Nanobody against bacterial ribosomal protein bS16: what each mutation does at the interface

The target is bS16, a protein of the small ribosomal subunit in bacteria, and the binder is a nanobody of 126 residues. Residue numbers simply count along each chain shown, so they don't follow an antibody numbering scheme.

Target sequence (bS16): MLTIRLSRIGKKKKPYYRVVVIERTRPRDGRVKEAVGTYDPLKKPAEIKLDAERIKHWIGLGAQPSDTVRSFLRQQKIA

Starting nanobody: DVQLVESGGGLVQAGGSLRLSCAASGFTFSKSNFYWGRQAPGKGREWVSGITAYDGDTAYASSVKGRFTISRDNAKNTLYLQMNNLKPEDTALYYCVKRGLVYDYAGYVNGGGDYWGQGTQVTVSS

Co-folded model of the target and the binder:
């Protein structure tokens, strides 16, 4: 399954996320195809940065955005 | 009505090759994005390879990269998957899939869902 989802990065107590295109082939890990954005929930307002052209590319290739990523896309009028 | 009809599957020995075809009708083929999916017995559906309409960009699952080639023929409304150096783990029901996602007139994602064919069986013996 090819998906576009959040991947948590950053330090303990400081959540920060990449938006990644990821190939899930096994339960143990997924293979990240590309990082296509970031999400910083600690900013006011929360900061969402998306690479629209790369996201549209991967959606066309068969990627399925998670519900959270779909919400971000609608909010920013992408794809 | 969207119709997708896969063909070209069969029984093949490991190391062999097959070419899958997907005949499509009921929509504008040249403006559509496609992928191949597969489902092995007892496993979930797996994305295999995708191809875009606008520039023919392609991408492949790690397990098939270098062995499989996706292509399209807009004149024949046909999607292809050339499968070389087949392995027993490639045994699956292979599906042609049309993306239903388009920009709507407001610029939002309009998720009409994917359209799936009936599938063609590929069985690779050791």
């Amino acid at each position: 399954m090819l998906t576009i989802r959040l991947s948590r990065i950053g330090k303990k107590k400081k959540p920060y996320y990449r938006v990644v295109v990821i190939e899930r082939t096994r339960p143990r890990d997924g293979r990240v195809k590309e990082a296509v954005g970031t999400y910083d929930p600690l900013k006011k307002p929360a900061e969402i940065k998306l690479d629209a052209e790369r996201i549209k590319h991967w959606i066309g290739l068969g990627a399925q955005p998670s519900d959270t990523v779909r919400s971000f896309l609608r909010q920013q009028k992408i794809a | 009505d969207v119709q997708l009809v896969e063909s070209g599957g069969g029984l093949v020995q490991a190391g062999g090759s097959l070419r899958l075809s997907c005949a499509a009708s009921g929509f504008t083929f040249s403006k559509s994005n496609f992928y191949w999916g597969r489902q092995a017995p007892g496993k979930g559906r797996e994305w295999v390879s995708g191809i875009t309409a606008y520039d023919g960009d392609t991408a492949y699952a790690s397990s098939v990269k270098g062995r499989f080639t996706i292509s399209r023929d807009n004149a024949k409304n046909t999607l292809y998957l050339q499968m070389n150096n087949l392995k027993p783990e490639d045994t699956a029901l292979y599906y042609c899939v049309k993306r239903g996602l388009v920009y709507d007139y407001a610029g939002y994602v309009n998720g009409g869902g994917d359209y799936w064919g009936q599938g063609t069986q590929v069985t690779v013996s050791s």

All the structures here are modelled, and every statement about binding is a prediction from a computed view of the interface, not a measurement.

The starting design sits on a helical stretch of the target, His57 to Leu61, and on the loop that follows, Gly62 to Pro65. In CDR1, Asn33 packs on Gly60 and Tyr35 on Gly62. In CDR2, Thr52 lies on Gly60 and Leu61, Asp57 on His57, and Ala59 on Trp58. CDR3 brings Arg99, whose side chain hydrogen-bonds to the backbone of Ile59 and Ala63, along with Tyr103 on Ala79, Tyr108 on Arg74, Val109 on Leu73, and Asp114 hydrogen-bonded to Gln64. The framework helps too: Trp47 packs on Met1 and Leu2 and bonds to the backbone of Leu61, while Tyr60 and Ser62 hold the target strands at Lys33 and Glu23. One blemish is Glu46, which sits near Glu23, a like charge.

The first mutant is Tyr35Arg/Leu101Pro. Tyr35 packs on the target's Gly62, and Leu101, in CDR3, has no steady contact. The pair is predicted to destabilize the complex severely, and the model no longer settles on a trustworthy placement, so there are no new contacts to read. A likely reason is that a long charged side chain is a poor stand-in for an aromatic ring lying on a glycine, though proline's rigidity in CDR3 could matter as much. The template stays as it was.

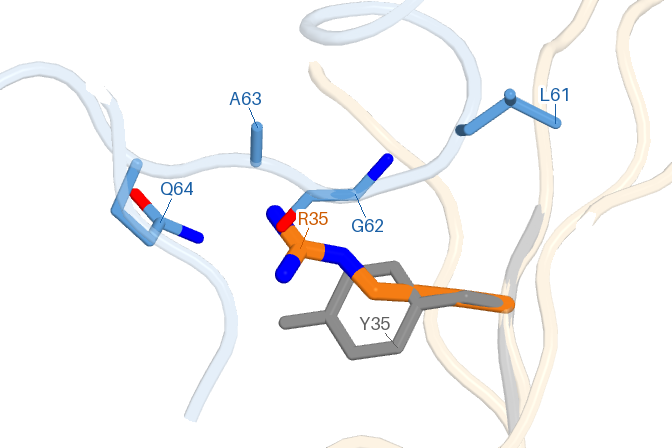
Close-up of Tyr35Arg, with the mutant laid onto the earlier design's pose: old side chain gray, new one orange, and target residues Leu61, Gly62, Ala63 and Gln64 blue. The close-ups each come from a single predicted structure, whose polar contacts are dashed; a bond that most other predictions lack is treated as absent in the text.

Next comes Gly50Val/Val109Ser. Gly50, in CDR2, only grazes Leu61, while Val109, in CDR3, packs on Leu73. This mutant scores far below the template, again without a dependable pose. Bulk added at a tight glycine and grease lost beside a leucine are both plausible causes, and this mutant can't separate them. Neither mutation is kept.

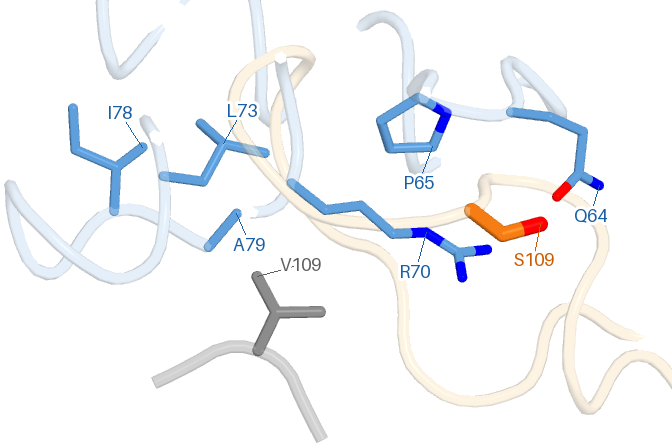
Close-up of Val109Ser, with the mutant laid onto the earlier design's pose, near target residues Gln64, Pro65, Arg70, Leu73, Ile78 and Ala79.

Gly50Tyr/Arg99Ser/Val109Arg changes the same two positions and adds Arg99, the CDR3 residue that bonds to the backbone of Ile59 and Ala63 and packs on Gly62. Predicted affinity decreases sharply, and the placement is lost. Serine is probably too short to replace arginine's reach, but the other two mutations may share the blame. The template is unchanged.

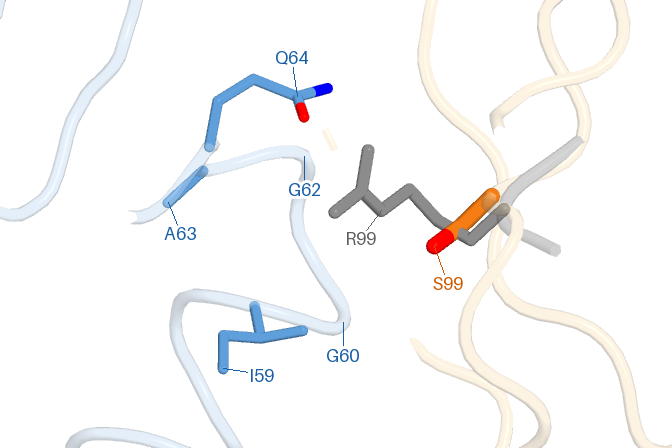
Close-up of Arg99Ser, with the mutant laid onto the earlier design's pose, near target residues Ile59, Gly60, Gly62, Ala63 and Gln64.

Tyr35Trp/Tyr54Phe/Ala59Met returns to CDR1 and touches CDR2 twice. Tyr35 packs on Gly62, Ala59 packs on Trp58, and Tyr54 has no steady contact. The outcome is a large predicted loss, with no reliable pose. Two of the changes enlarge side chains that already lie against the target, so crowding is a fair guess. The template carries on without them.

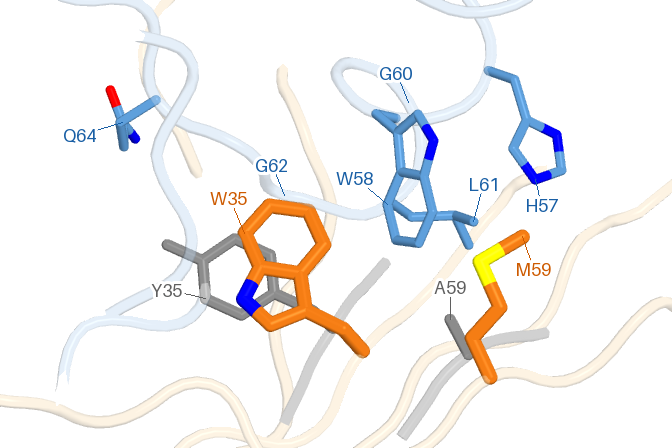
Close-up of Tyr35Trp and Ala59Met near target residues His57, Trp58, Gly60, Leu61, Gly62 and Gln64.

Tyr54Ser/Leu101Ile swaps two residues, one in CDR2 and one in CDR3, that have no steady contact with the target. This mutant is predicted to bind better, and both mutations pass into the template. Neither new side chain gains a steady contact either, so the contacts don't explain the improvement or say which mutation is responsible.

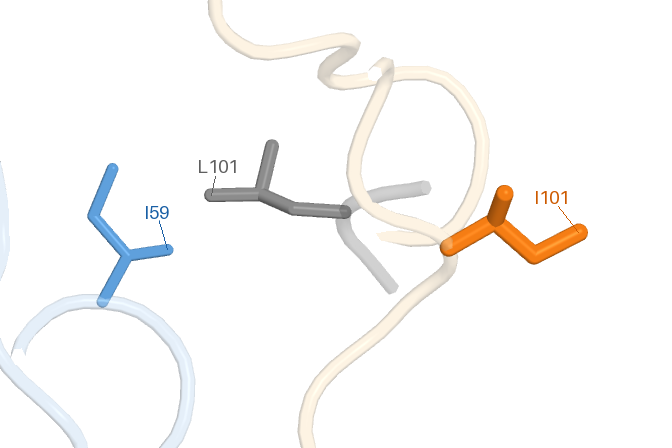
Close-up of Leu101Ile near target residue Ile59.

On this new template, the next mutant is Asp57Thr/Gly107Leu/Asp114Asn. Asp57, in CDR2, packs on His57; Asp114, in CDR3, hydrogen-bonds to Gln64; Gly107 has no steady contact. The trio is predicted to destabilize the complex strongly, and no firm pose comes out. Two negative charges disappear from a binder facing a target rich in lysine and arginine, which may be part of it. Nothing is carried forward.

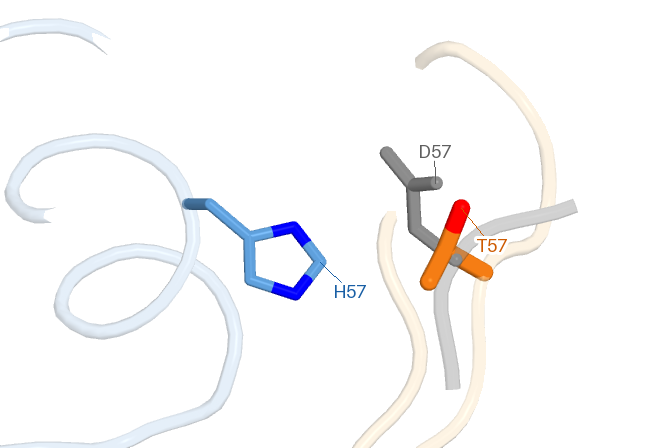
Close-up of Asp57Thr near target residue His57.

Gly50Leu/Thr58Leu/Asp104Thr follows. Gly50 and Thr58, both in CDR2, each brush Leu61, and Asp104 in CDR3 has no steady contact. The mutant scores far below the template, and its placement can't be trusted. Leucine might seem a natural partner for Leu61, but two larger side chains probably don't fit where the binder already runs so close. The template holds.

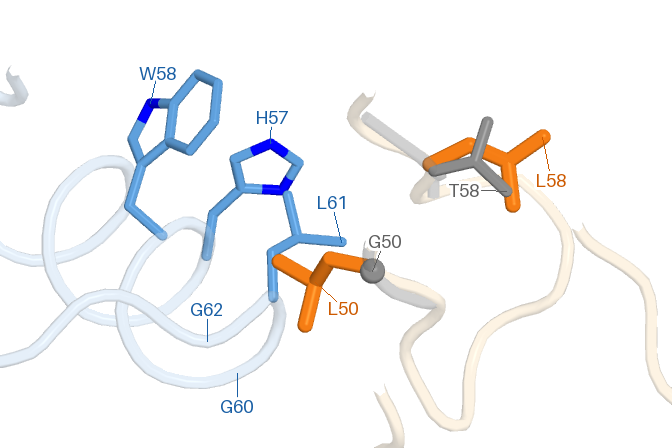
Close-up of Gly50Leu and Thr58Leu, with the mutant laid onto the earlier design's pose, near target residues His57, Trp58, Gly60, Leu61 and Gly62.

In Tyr35Ile/Arg99His/Ala106Glu, Tyr35 starts out on Gly62, Arg99 has its backbone hydrogen bonds to Ile59 and Ala63 as well as its packing on Gly62, and Ala106 in CDR3 touches nothing steadily. Predicted affinity drops by a large margin. This time the pose is readable: Ile35 still packs on Gly62, and His99 keeps the bond to Ile59 and packs on Gly60 and Gly62, but the bond to Ala63 is gone, as is Asp114's to Gln64. Tyr103 gains packing on Ile59, which doesn't compensate. The shorter histidine likely can't span both backbone sites. None of the three is kept.

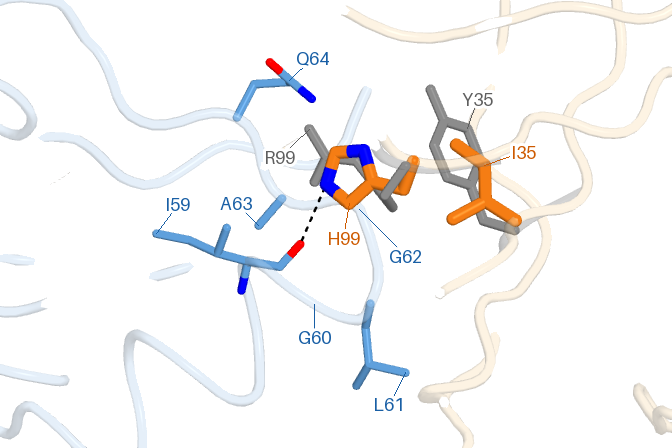
Close-up of Arg99His and Tyr35Ile near target residues Ile59, Gly60, Leu61, Gly62, Ala63 and Gln64.

Ala59Asn/Asp104Trp pairs the CDR2 alanine that packs on Trp58 with a CDR3 aspartate that has no steady contact. The result is another large predicted loss with no dependable pose. Asparagine is bigger and more polar than alanine, a doubtful match for the face of a tryptophan, though the bulky Trp104 could be the problem instead. The template remains as it was.

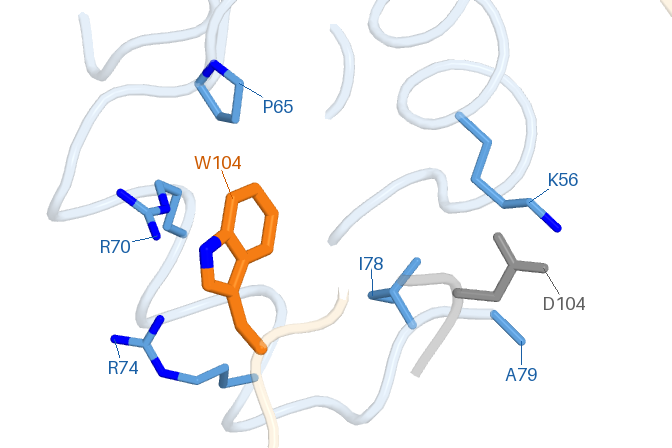
Close-up of Asp104Trp, with the mutant laid onto the earlier design's pose, near target residues Lys56, Pro65, Arg70, Arg74, Ile78 and Ala79.

Thr52Leu/Val109Ser works on CDR2 and CDR3. Thr52 packs on Gly60 and Leu61, while Val109, which lay on Leu73 in the starting design, has no steady contact in the current template. The mutant is predicted to stabilize the complex, and both mutations join the template. Leu52 keeps the old contacts and adds His57, while Ser109 just grazes Arg70. The larger greasy side chain at 52 offers the clearer rationale, but the two changes came together.

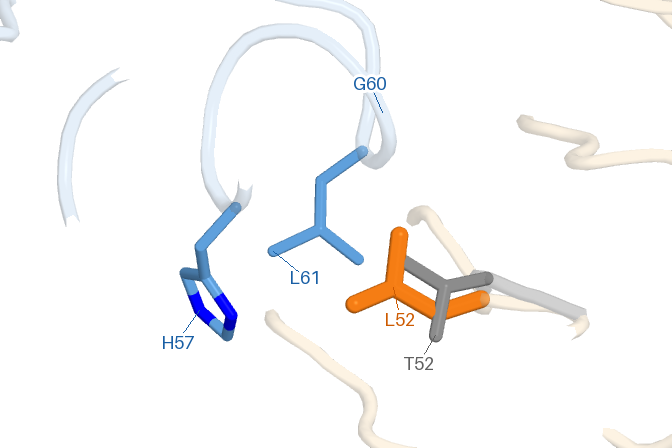
Close-up of Thr52Leu near target residues His57, Gly60 and Leu61.

Now Tyr35Phe/Gly113Tyr. Tyr35 packs on Gly62, and Gly113, in CDR3, has no steady contact. This mutant scores level with the template, so the template stays put. Phe35 still covers Gly62 and now reaches Met1, while Tyr108 lets go of Ile59 and Tyr113 touches nothing steadily. The gain and the loss may simply offset each other.

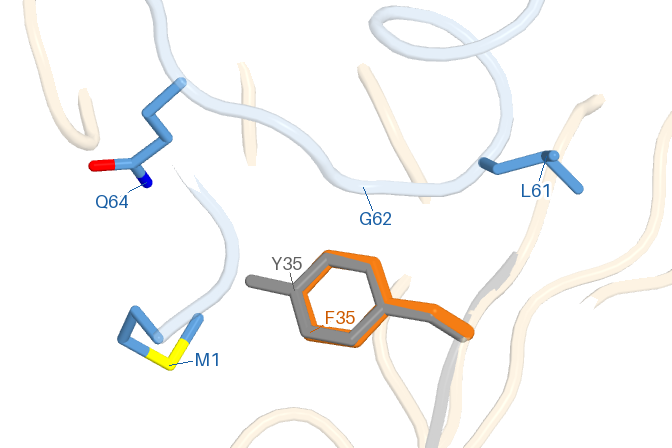
Close-up of Tyr35Phe, here made alongside Gly113Tyr, near target residues Met1, Leu61, Gly62 and Gln64.

Tyr35Phe/Gly100Asp/Tyr105Ser puts the same CDR1 mutation in different company. Tyr35 is on Gly62, Gly100 has no steady contact, and Tyr105 hydrogen-bonds to and packs on Arg74. It yields a predicted gain, and all three mutations enter the template. Phe35 again packs on both Gly62 and Met1. Ser105 gives up Arg74 and only brushes Lys77 and Ile78, yet Arg99 adds a bond to the backbone of Gly62, Ile101 settles on Ile59, and Tyr103 on Ala52. A smaller residue at 105 may let CDR3 sit closer, but no mutant isolates that.

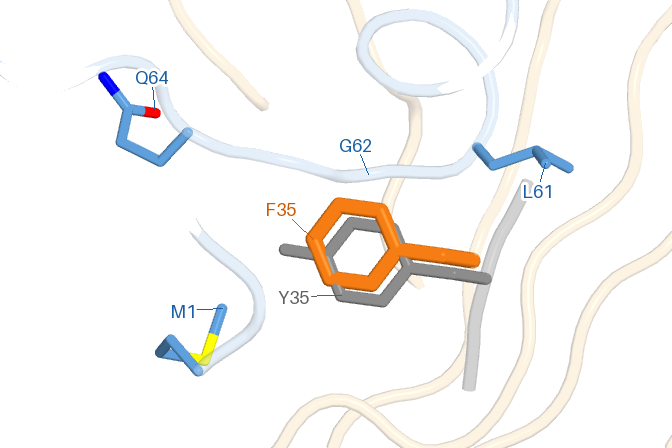
Close-up of Tyr35Phe, here made alongside Gly100Asp and Tyr105Ser, near target residues Met1, Leu61, Gly62 and Gln64.

Ser32Ala/Phe34Met/Ala106Glu changes two CDR1 residues with no steady contact and a CDR3 alanine that lightly touches Lys77. The mutant is predicted to bind worse, and the template is kept. Glu106 makes no steady contact, even though its charge is opposite to lysine's. The damage shows elsewhere: Phe35 loses Met1, Arg45 loses its backbone-to-backbone bond with Met1, and Glu46 loses Thr25, while Tyr103 gains Ala79. The CDR1 changes may disturb their neighbor Phe35 indirectly.

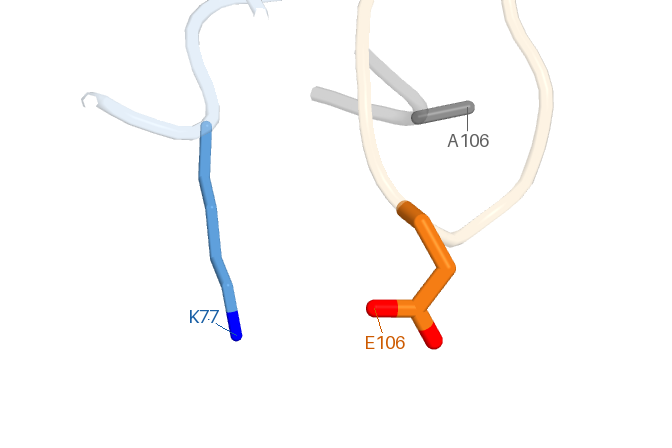
Close-up of Ala106Glu, with the old binder laid onto the new pose, near target residue Lys77.

With Leu52Ile/Ile101Thr/Gly107Arg, the old residues are Leu52 on Gly60 and Leu61, Ile101 on Ile59, and Gly107 lightly against Lys77. The mutant scores below the template, which is retained. Ile52 holds the same two residues and Ala59 gains Leu61, but Thr101 and Arg107 have no steady contact, and Tyr103 loses Ala52, Ile55 and its bond to the backbone of Gln76. The polar threonine is a weaker match for Ile59, which probably contributes.

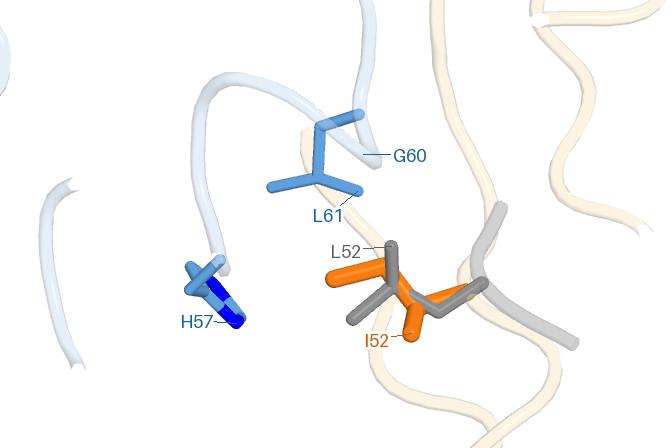
Close-up of Leu52Ile near target residues His57, Gly60 and Leu61.

Asn33Tyr/Asp104Gln comes next. Asn33, in CDR1, packs on Gly60, and Asp104 lightly touches Ile78. Predicted affinity decreases, and the template stands. Tyr33 still packs on Gly60 and Gln104 now packs on Ile59, but the whole pose shifts. Trp47 gains Gly62, Ala59 gains Leu61, and the backbone of Gly107 bonds to Arg74, while Phe35 loses Met1, Glu46 loses Thr25, and Asp57 loses His57. The bulkier tyrosine may be what pushes the binder over.

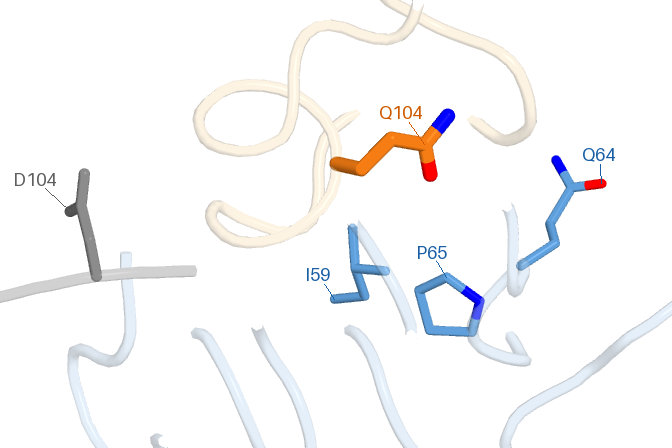
Close-up of Asp104Gln, with the old binder laid onto the new pose, near target residues Ile59, Gln64 and Pro65.

Then there is Gly50Arg/Tyr103Arg/Asp104Asn. Gly50 grazes Leu61 and Asp104 lightly touches Ile78. Tyr103 is by now deeply involved, packing on Ala52, Ile55, Lys56, Ile59, Leu73 and Ile78 and bonding to the backbone of Gln76. The mutant is predicted to destabilize the complex greatly, and no trustworthy pose remains. Arginine is a poor replacement for an aromatic ring in a mostly greasy pocket with a lysine nearby, though Gly50Arg may hurt as well. The template is not changed.

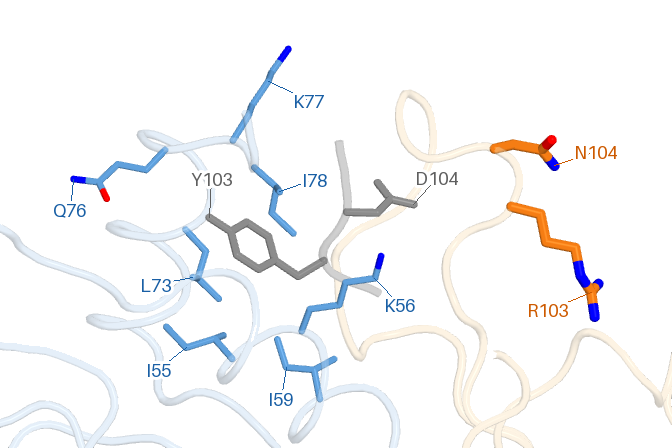
Close-up of Tyr103Arg and Asp104Asn, with the mutant laid onto the earlier design's pose, near target residues Ile55, Lys56, Ile59, Leu73, Gln76, Lys77 and Ile78.

The best design is therefore the template that came out of Tyr35Phe/Gly100Asp/Tyr105Ser. Relative to the start it carries Tyr35Phe, Thr52Leu, Tyr54Ser, Gly100Asp, Leu101Ile, Tyr105Ser and Val109Ser. It scores far above the starting design, and its modelled interface is a confident one.

Best design: DVQLVESGGGLVQAGGSLRLSCAASGFTFSKSNFFWGRQAPGKGREWVSGILASDGDTAYASSVKGRFTISRDNAKNTLYLQMNNLKPEDTALYYCVKRDIVYDSAGYSNGGGDYWGQGTQVTVSS

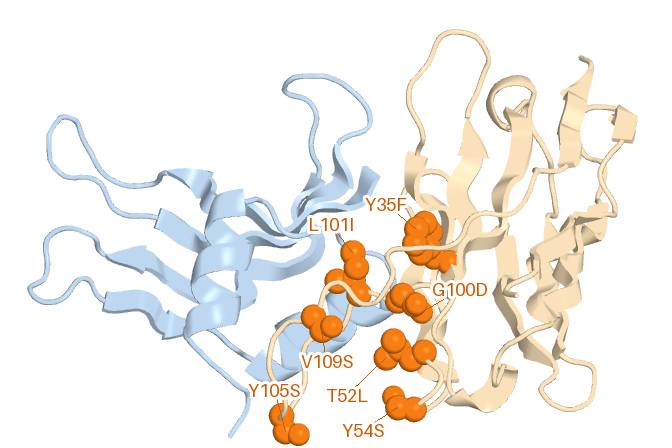
The whole final complex, with the target in pale blue, the binder in pale orange, and the side chains that differ from the start as orange spheres.

So what does this target want from a binder? The predictions favor a greasy, aromatic CDR3 over the helical residues: Tyr103 among Ala52, Ile55, Ile59, Leu73 and Ile78, with Tyr108 beside it on Ile59, Pro65 and Leu73. Position 101 suits isoleucine against Ile59; the mutants with proline or threonine there do worse, always in company. Arg99 looks like the polar anchor, its long side chain bonding to the backbone of Ile59, Gly62 and Ala63, and both mutants that shorten it fall far behind.

At position 35, a flat ring of moderate size looks best. Phenylalanine reaches both Met1 and Gly62, while the arginine, tryptophan and isoleucine mutants all lose heavily, though each carries other changes. Position 52 favors leucine over Gly60 and Leu61; isoleucine keeps those contacts, but in a mutant that scores lower.

Some places seem to need small residues. Every mutant that enlarges Gly50 fails badly, whether with valine, leucine, tyrosine or arginine, and so do both that enlarge Ala59 against Trp58. Asp57 and Asp114 are best left alone, on the thinner evidence of one shared mutant. Position 109 is subtler: serine appears in one mutant that loses and one that gains, so its effect seems to depend on its partners.

In short, the predictions favor keeping the CDR3 aromatics and Arg99, filling the greasy spots at 35, 52 and 101 with well-sized side chains, and avoiding extra bulk at 50 and 59.